# Mutating a minibinder against a lumazine-binding protein

The target is a lumazine-binding protein from Prevotellaceae, or possibly one domain of it.

Target sequence: MKKFLFFMILSIGLVFASCKKETPDPGYFAGIAAKGYYDLLLEGKYNDFVAGYNQPNRIPKGYHEQLLLNARMFMEQQQEEHKGLAGIHVLHAKADTARHVADVFLQMVYGDSTKEQVVVPMVLVHGDWKMR

Starting binder sequence: SIAEEALKFFEENGIFPGKIEKVEEDEDGLIIYYYDEDGKLKELNLPYELYKEMKKVLEKLKKQ

Every structure and binding outcome described here comes from computation, not from experiment.

## E to K at position 37

Problem: The starting design is the current lead. What does E to K at position 37, in a binder loop, do?

Solution: It is expected to reduce affinity, so E37 stays. E37 rests against target L91, whereas the lysine design has no reliable modelled placement. The mutation reverses a charge, but the old contact does not explain why that matters.

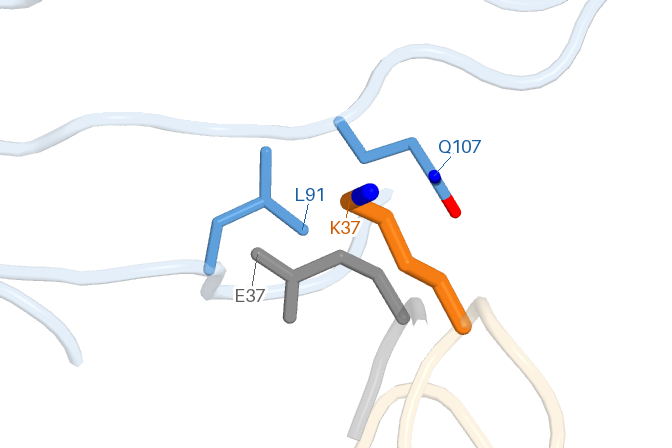
E to K at position 37 near target L91 and Q107, with the old side chain gray, the new one orange and target residues blue. These views use one predicted model apiece and draw its polar contacts as dashes; the discussion ignores those that don't recur across predictions.

## M to H at position 54

Problem: How does M to H at position 54, in the binder's second helix, fare?

Solution: The design is predicted to bind more weakly and is dropped. M54 lies against target Y28, F29 and I32; with histidine, the binding geometry is uncertain. A rigid, polar ring probably suits this hydrophobic patch less than flexible methionine does.

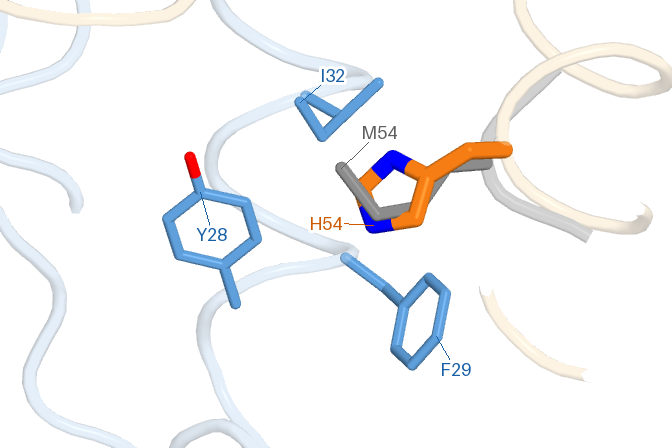
M to H at position 54, overlaid on the earlier pose, with target Y28, F29 and I32.

## M to Q at position 54

Problem: What about M to Q at position 54, the same helical site?

Solution: The predicted effect is negative, and M54 remains. The complex cannot be modelled with confidence. Glutamine has roughly methionine's length, which suggests that target Y28, F29 and I32 need a nonpolar partner as well as one that reaches them.

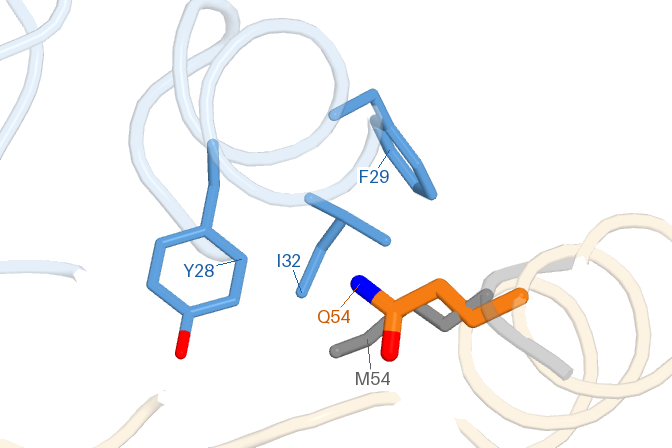
M to Q at position 54, overlaid on the earlier pose, with target Y28, F29 and I32.

## N to R at position 45

Problem: The binder's third strand receives N to R at position 45. What follows?

Solution: This is expected to be a weaker binder, so the current lead stands. N45 touches target E22. Arginine could in principle pair with that acid, but no dependable arrangement emerges, perhaps because the longer side chain fits poorly.

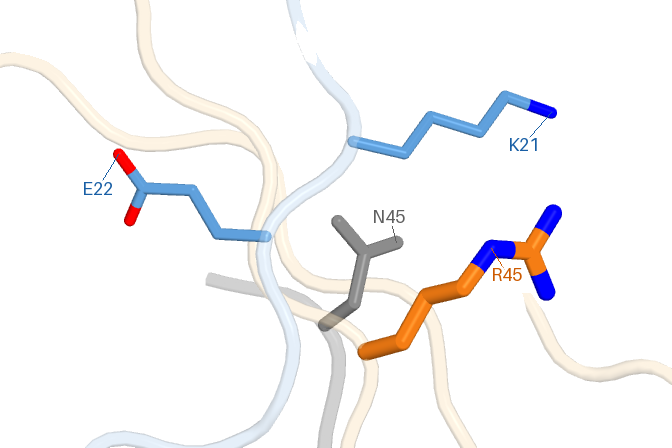
N to R at position 45, beside target K21 and E22.

## V to I at position 57

Problem: What comes of V to I at position 57, in the second helix?

Solution: It is expected to enhance affinity greatly, and this design becomes the current lead. V57 meets target I32 and A33; isoleucine keeps both and also reaches F29. Its extra carbon plausibly fills a hydrophobic gap while preserving valine's branching near the backbone. Elsewhere, binder D28 gains contact with target K21.

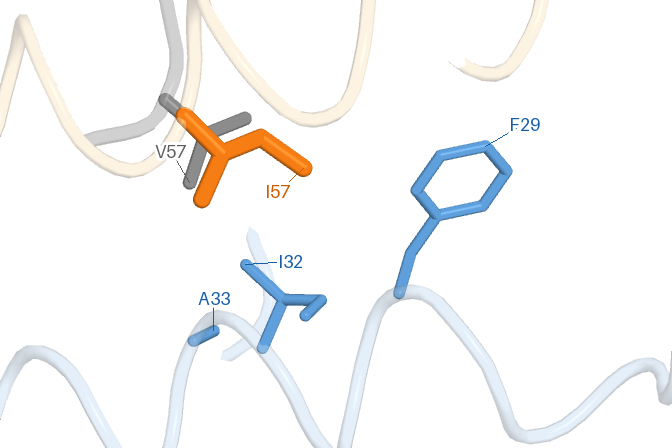
V to I at position 57, with target F29, I32 and A33.

## I to L at position 57

Problem: How does swapping isomers, I to L at position 57, affect the current lead?

Solution: The design is predicted to bind far more weakly, so I57 is kept. Leucine still touches target I32 and A33 but, like valine, misses F29. Since leucine and isoleucine are the same size, shape appears to decide the fit.

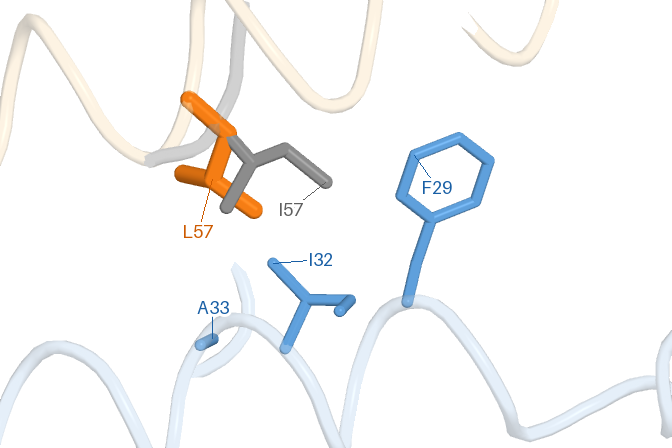
I to L at position 57, with target F29, I32 and A33.

## F to Q at position 16

Problem: What is the effect of F to Q at position 16, in a binder loop?

Solution: The predicted effect is strongly negative, and F16 stays. F16 makes a backbone hydrogen bond to target H89, while the glutamine design cannot be placed reliably. That bond does not explain the need for a ring, which may instead support the loop's shape.

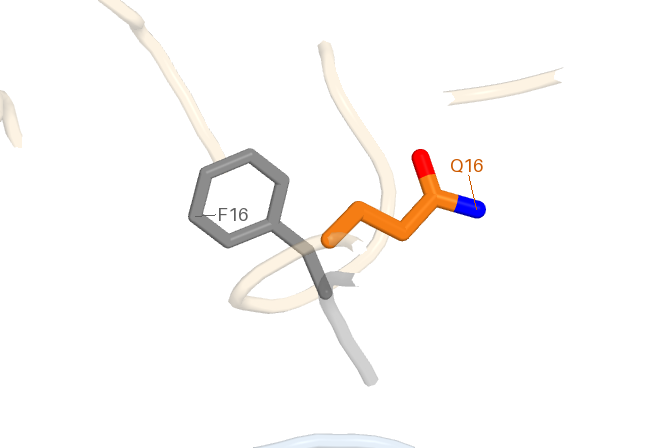
F to Q at position 16, overlaid on the earlier pose, with no target residue close enough to draw.

## E to N at position 53

Problem: How does the second helix take E to N at position 53?

Solution: A much weaker binder is expected, and the mutation is discarded. E53 leans on target F29; with asparagine, the docking is unresolved. Glutamate's longer carbon stem may offer the ring a surface that asparagine cannot.

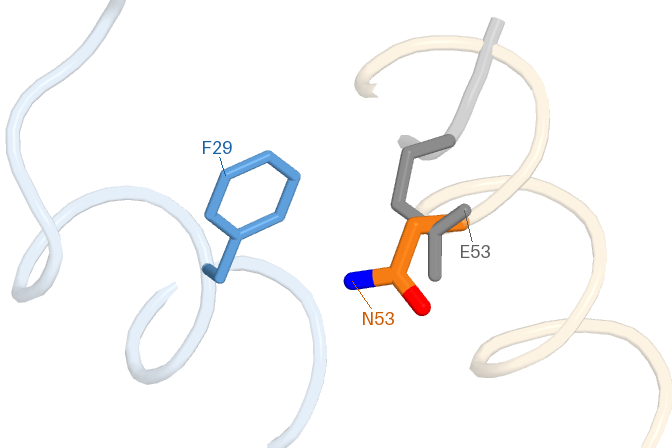
E to N at position 53, beside target F29.

## K to L at position 62

Problem: What happens with K to L at position 62, late in the second helix?

Solution: Predicted affinity is about unchanged, so the current lead keeps K62. Lysine has no consistent partner here, whereas leucine touches target L40, and binder N45 gains a backbone hydrogen bond with target E22. However, binder D28 and Q64 lose contact with target K21 and D48, respectively. The gains and losses may cancel.

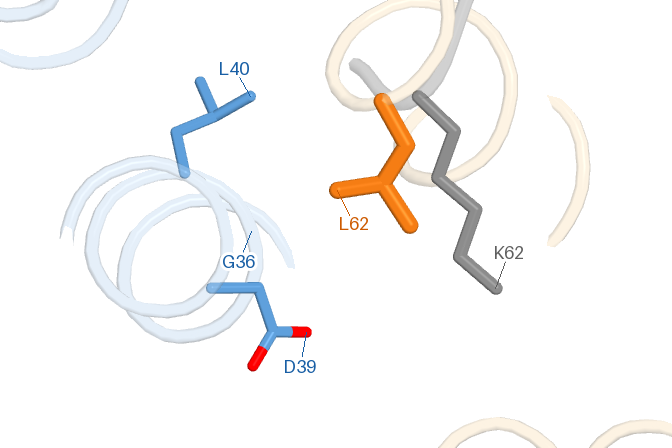
K to L at position 62, with target G36, D39 and L40.

## K to R at position 62

Problem: K to R at position 62 preserves the charge at that site. How does it fare?

Solution: It is expected to reduce affinity and is not kept. Unlike the unengaged lysine, arginine forms salt bridges with target D39 and E43, but it also approaches the positive target K45. Binder D28 and Q64 again lose their contacts. Repulsion and these losses may outweigh the new bridges.

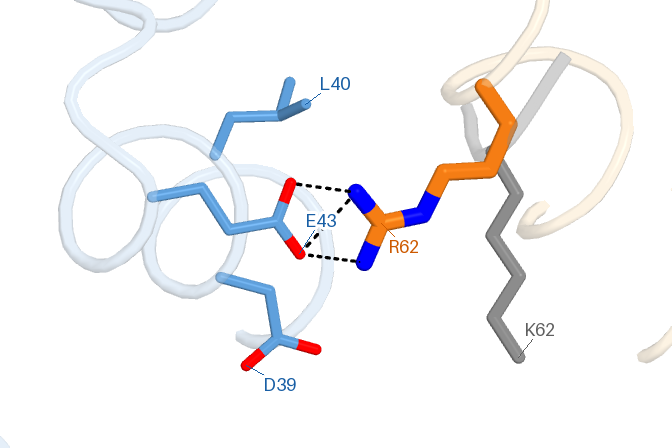
K to R at position 62, with target D39, L40 and E43.

## E to S at position 27

Problem: What does E to S at position 27, in a binder loop, do?

Solution: The design is predicted to bind more weakly, so E27 remains. Neither residue holds a lasting contact with the target, though neighboring binder D28 loses target K21. The loop may shift, but the contacts give no clear explanation.

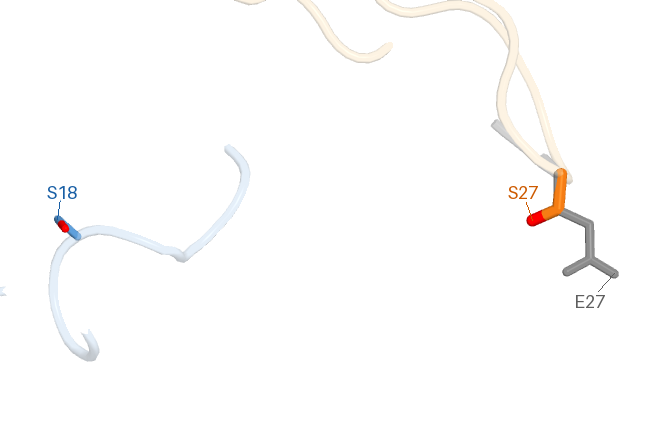
E to S at position 27, near target S18.

## G to I at position 14

Problem: The loop after the first helix receives G to I at position 14. What results?

Solution: This is expected to be a far weaker binder, and G14 stays. Glycine makes a backbone hydrogen bond to target H89; the isoleucine design has no trustworthy placement. A branched side chain could crowd the target or forbid a backbone conformation that glycine allows.

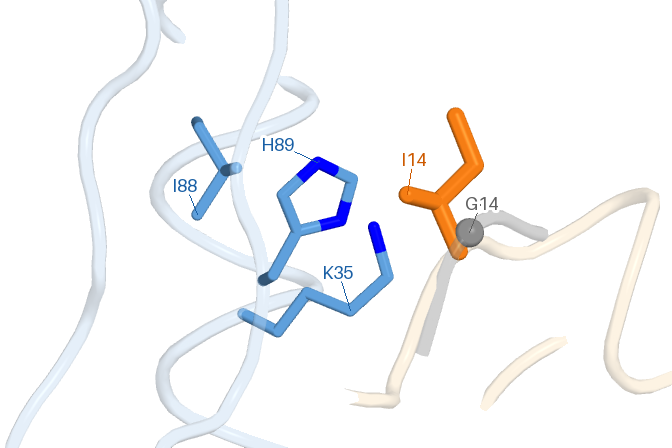
G to I at position 14, overlaid on the earlier pose, with target K35, I88 and H89.

## Q to F at position 64

Problem: How does Q to F at position 64, the binder's C-terminus, turn out?

Solution: It is expected to reduce affinity sharply and is set aside. Q64 touches target D48, and phenylalanine leaves the binding mode uncertain. A bulky nonpolar ring may be ill suited to a site beside that acid.

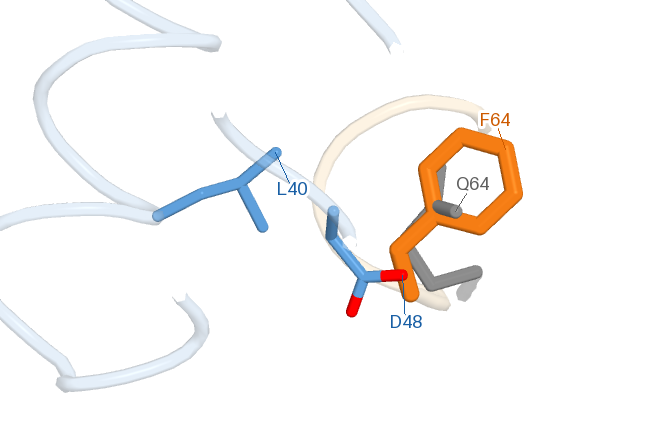
Q to F at position 64, with target L40 and D48.

## L to E at position 50

Problem: What follows from L to E at position 50, in the second helix?

Solution: The design is predicted to bind more tightly and becomes the current lead. L50 touches target P24 and F29, while glutamate retains only F29 in this comparison. Binder D28 and Q64 also lose target K21 and D48. These contacts do not explain the gain; possibly a partly exposed site favors a charged tip on a carbon stem.

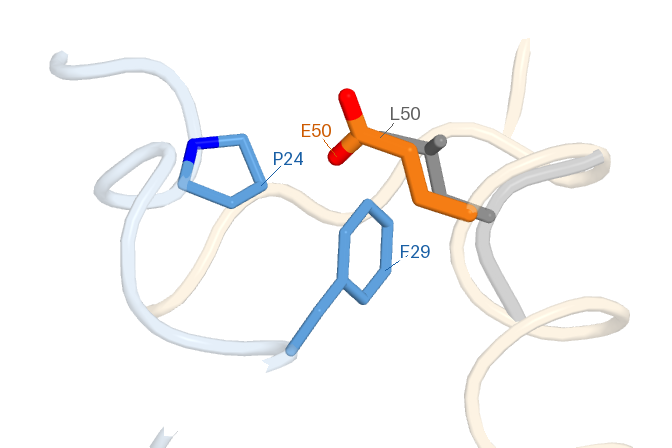
L to E at position 50, with target P24 and F29.

## K to P at position 19

Problem: What does a binder loop make of K to P at position 19?

Solution: The predicted effect is strongly negative, so K19 is retained. Neither residue steadily engages the target, but binder P17 loses its contact with target H89. Proline restricts the backbone and may distort the nearby stretch that lies along the target's strand.

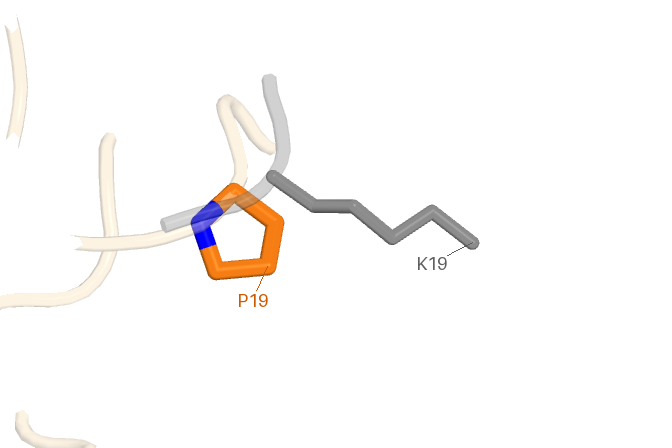
K to P at position 19, with no target residue close enough to draw.

## M to P at position 54

Problem: How does M to P at position 54, within the second helix, compare with the current lead?

Solution: It is predicted to bind far more weakly, and M54 stays. No convincing complex emerges. Proline lacks methionine's reach toward target Y28, F29 and I32, and without a backbone amide hydrogen it probably disrupts the helix too.

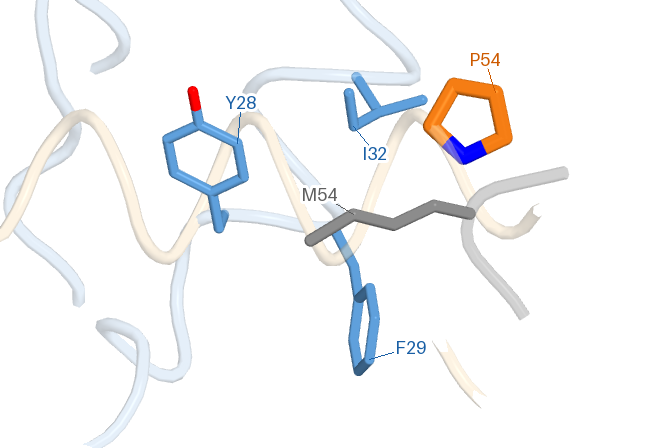
M to P at position 54, overlaid on the earlier pose, with target Y28, F29 and I32.

## L to I at position 61

Problem: What is the outcome of L to I at position 61, in the second helix?

Solution: It is expected to enhance affinity, making this design the current lead. Leucine touches target G36 and Y37, and isoleucine adds A33 and L40. Binder K62 also settles against target D39 in a salt bridge. Branching closer to the backbone may seat this end of the helix better.

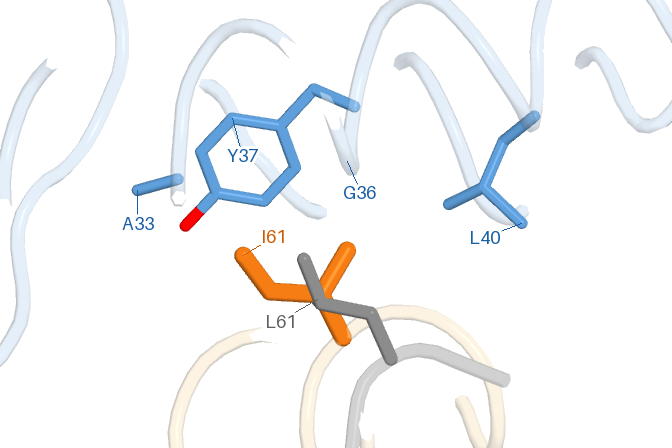
L to I at position 61, with target A33, G36, Y37 and L40.

## I to V at position 61

Problem: I to V at position 61 removes a carbon from that side chain. What happens?

Solution: The predicted effect is roughly neutral, and the current lead keeps I61. Valine holds target A33, G36 and Y37 but gives up L40. That contact therefore seems dispensable, and the beta branching shared by valine and isoleucine may matter more.

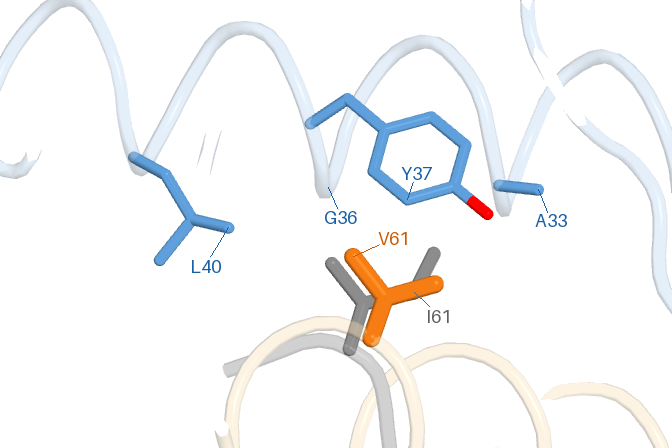
I to V at position 61, with target A33, G36, Y37 and L40.

## N to R at position 13

Problem: How does N to R at position 13, in the first helix, fare?

Solution: A weaker binder is expected, so N13 stays. Both residues make a backbone hydrogen bond to target K35, but with arginine, binder K62 loses its packing and salt bridge with target D39. That loss, or added positive charge near target K35, may be responsible.

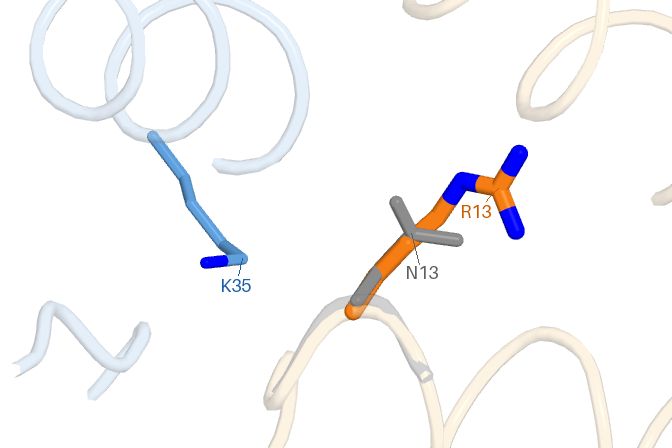
N to R at position 13, beside target K35.

## The resulting design

The best design overall carries V to I at position 57, L to E at position 50 and L to I at position 61. It is predicted to bind far more tightly than the starting design, and its interface is modelled with confidence.

Final binder sequence: SIAEEALKFFEENGIFPGKIEKVEEDEDGLIIYYYDEDGKLKELNLPYEEYKEMKKILEKIKKQ

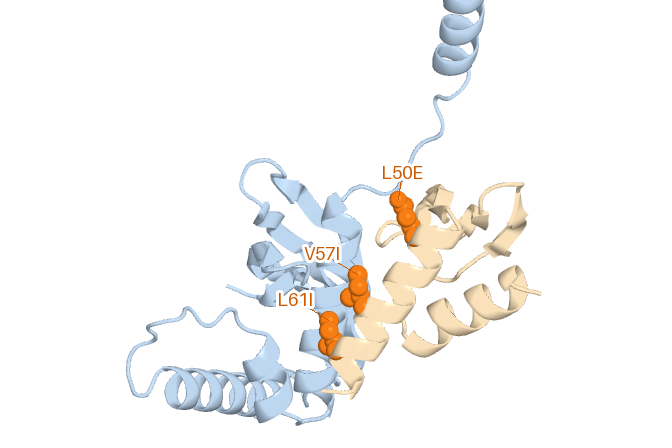
The whole final complex, with the target pale blue, the binder pale orange and side chains that differ from the start as orange spheres.

## What this target wants from a binder

The predictions favor a binder helix with well-fitted nonpolar side chains facing the target's helical surface. Binder M54 covers target Y28, F29 and I32, and binder I57 spans target F29, I32 and A33. At position 61, either isoleucine or valine suits target A33, G36 and Y37.

Around this core, they favor glutamate at binder positions 50 and 53, both against target F29; in the final model E50 also touches target P24. That model includes salt bridges from binder D26, K60 and K62 to target K21, D128 and D39, respectively. Binder residues 13 to 16 supply backbone hydrogen bonds to target K35, H89 and V90, and the predictions favor keeping N13, G14 and F16.

They disfavor polar residues at position 54, leucine at 57, bulk at 14, phenylalanine at 64 and proline at 19 or 54. They also count against serine at 27, lysine at 37 and arginine at 13, 45 or 62, even where a target acid is within reach.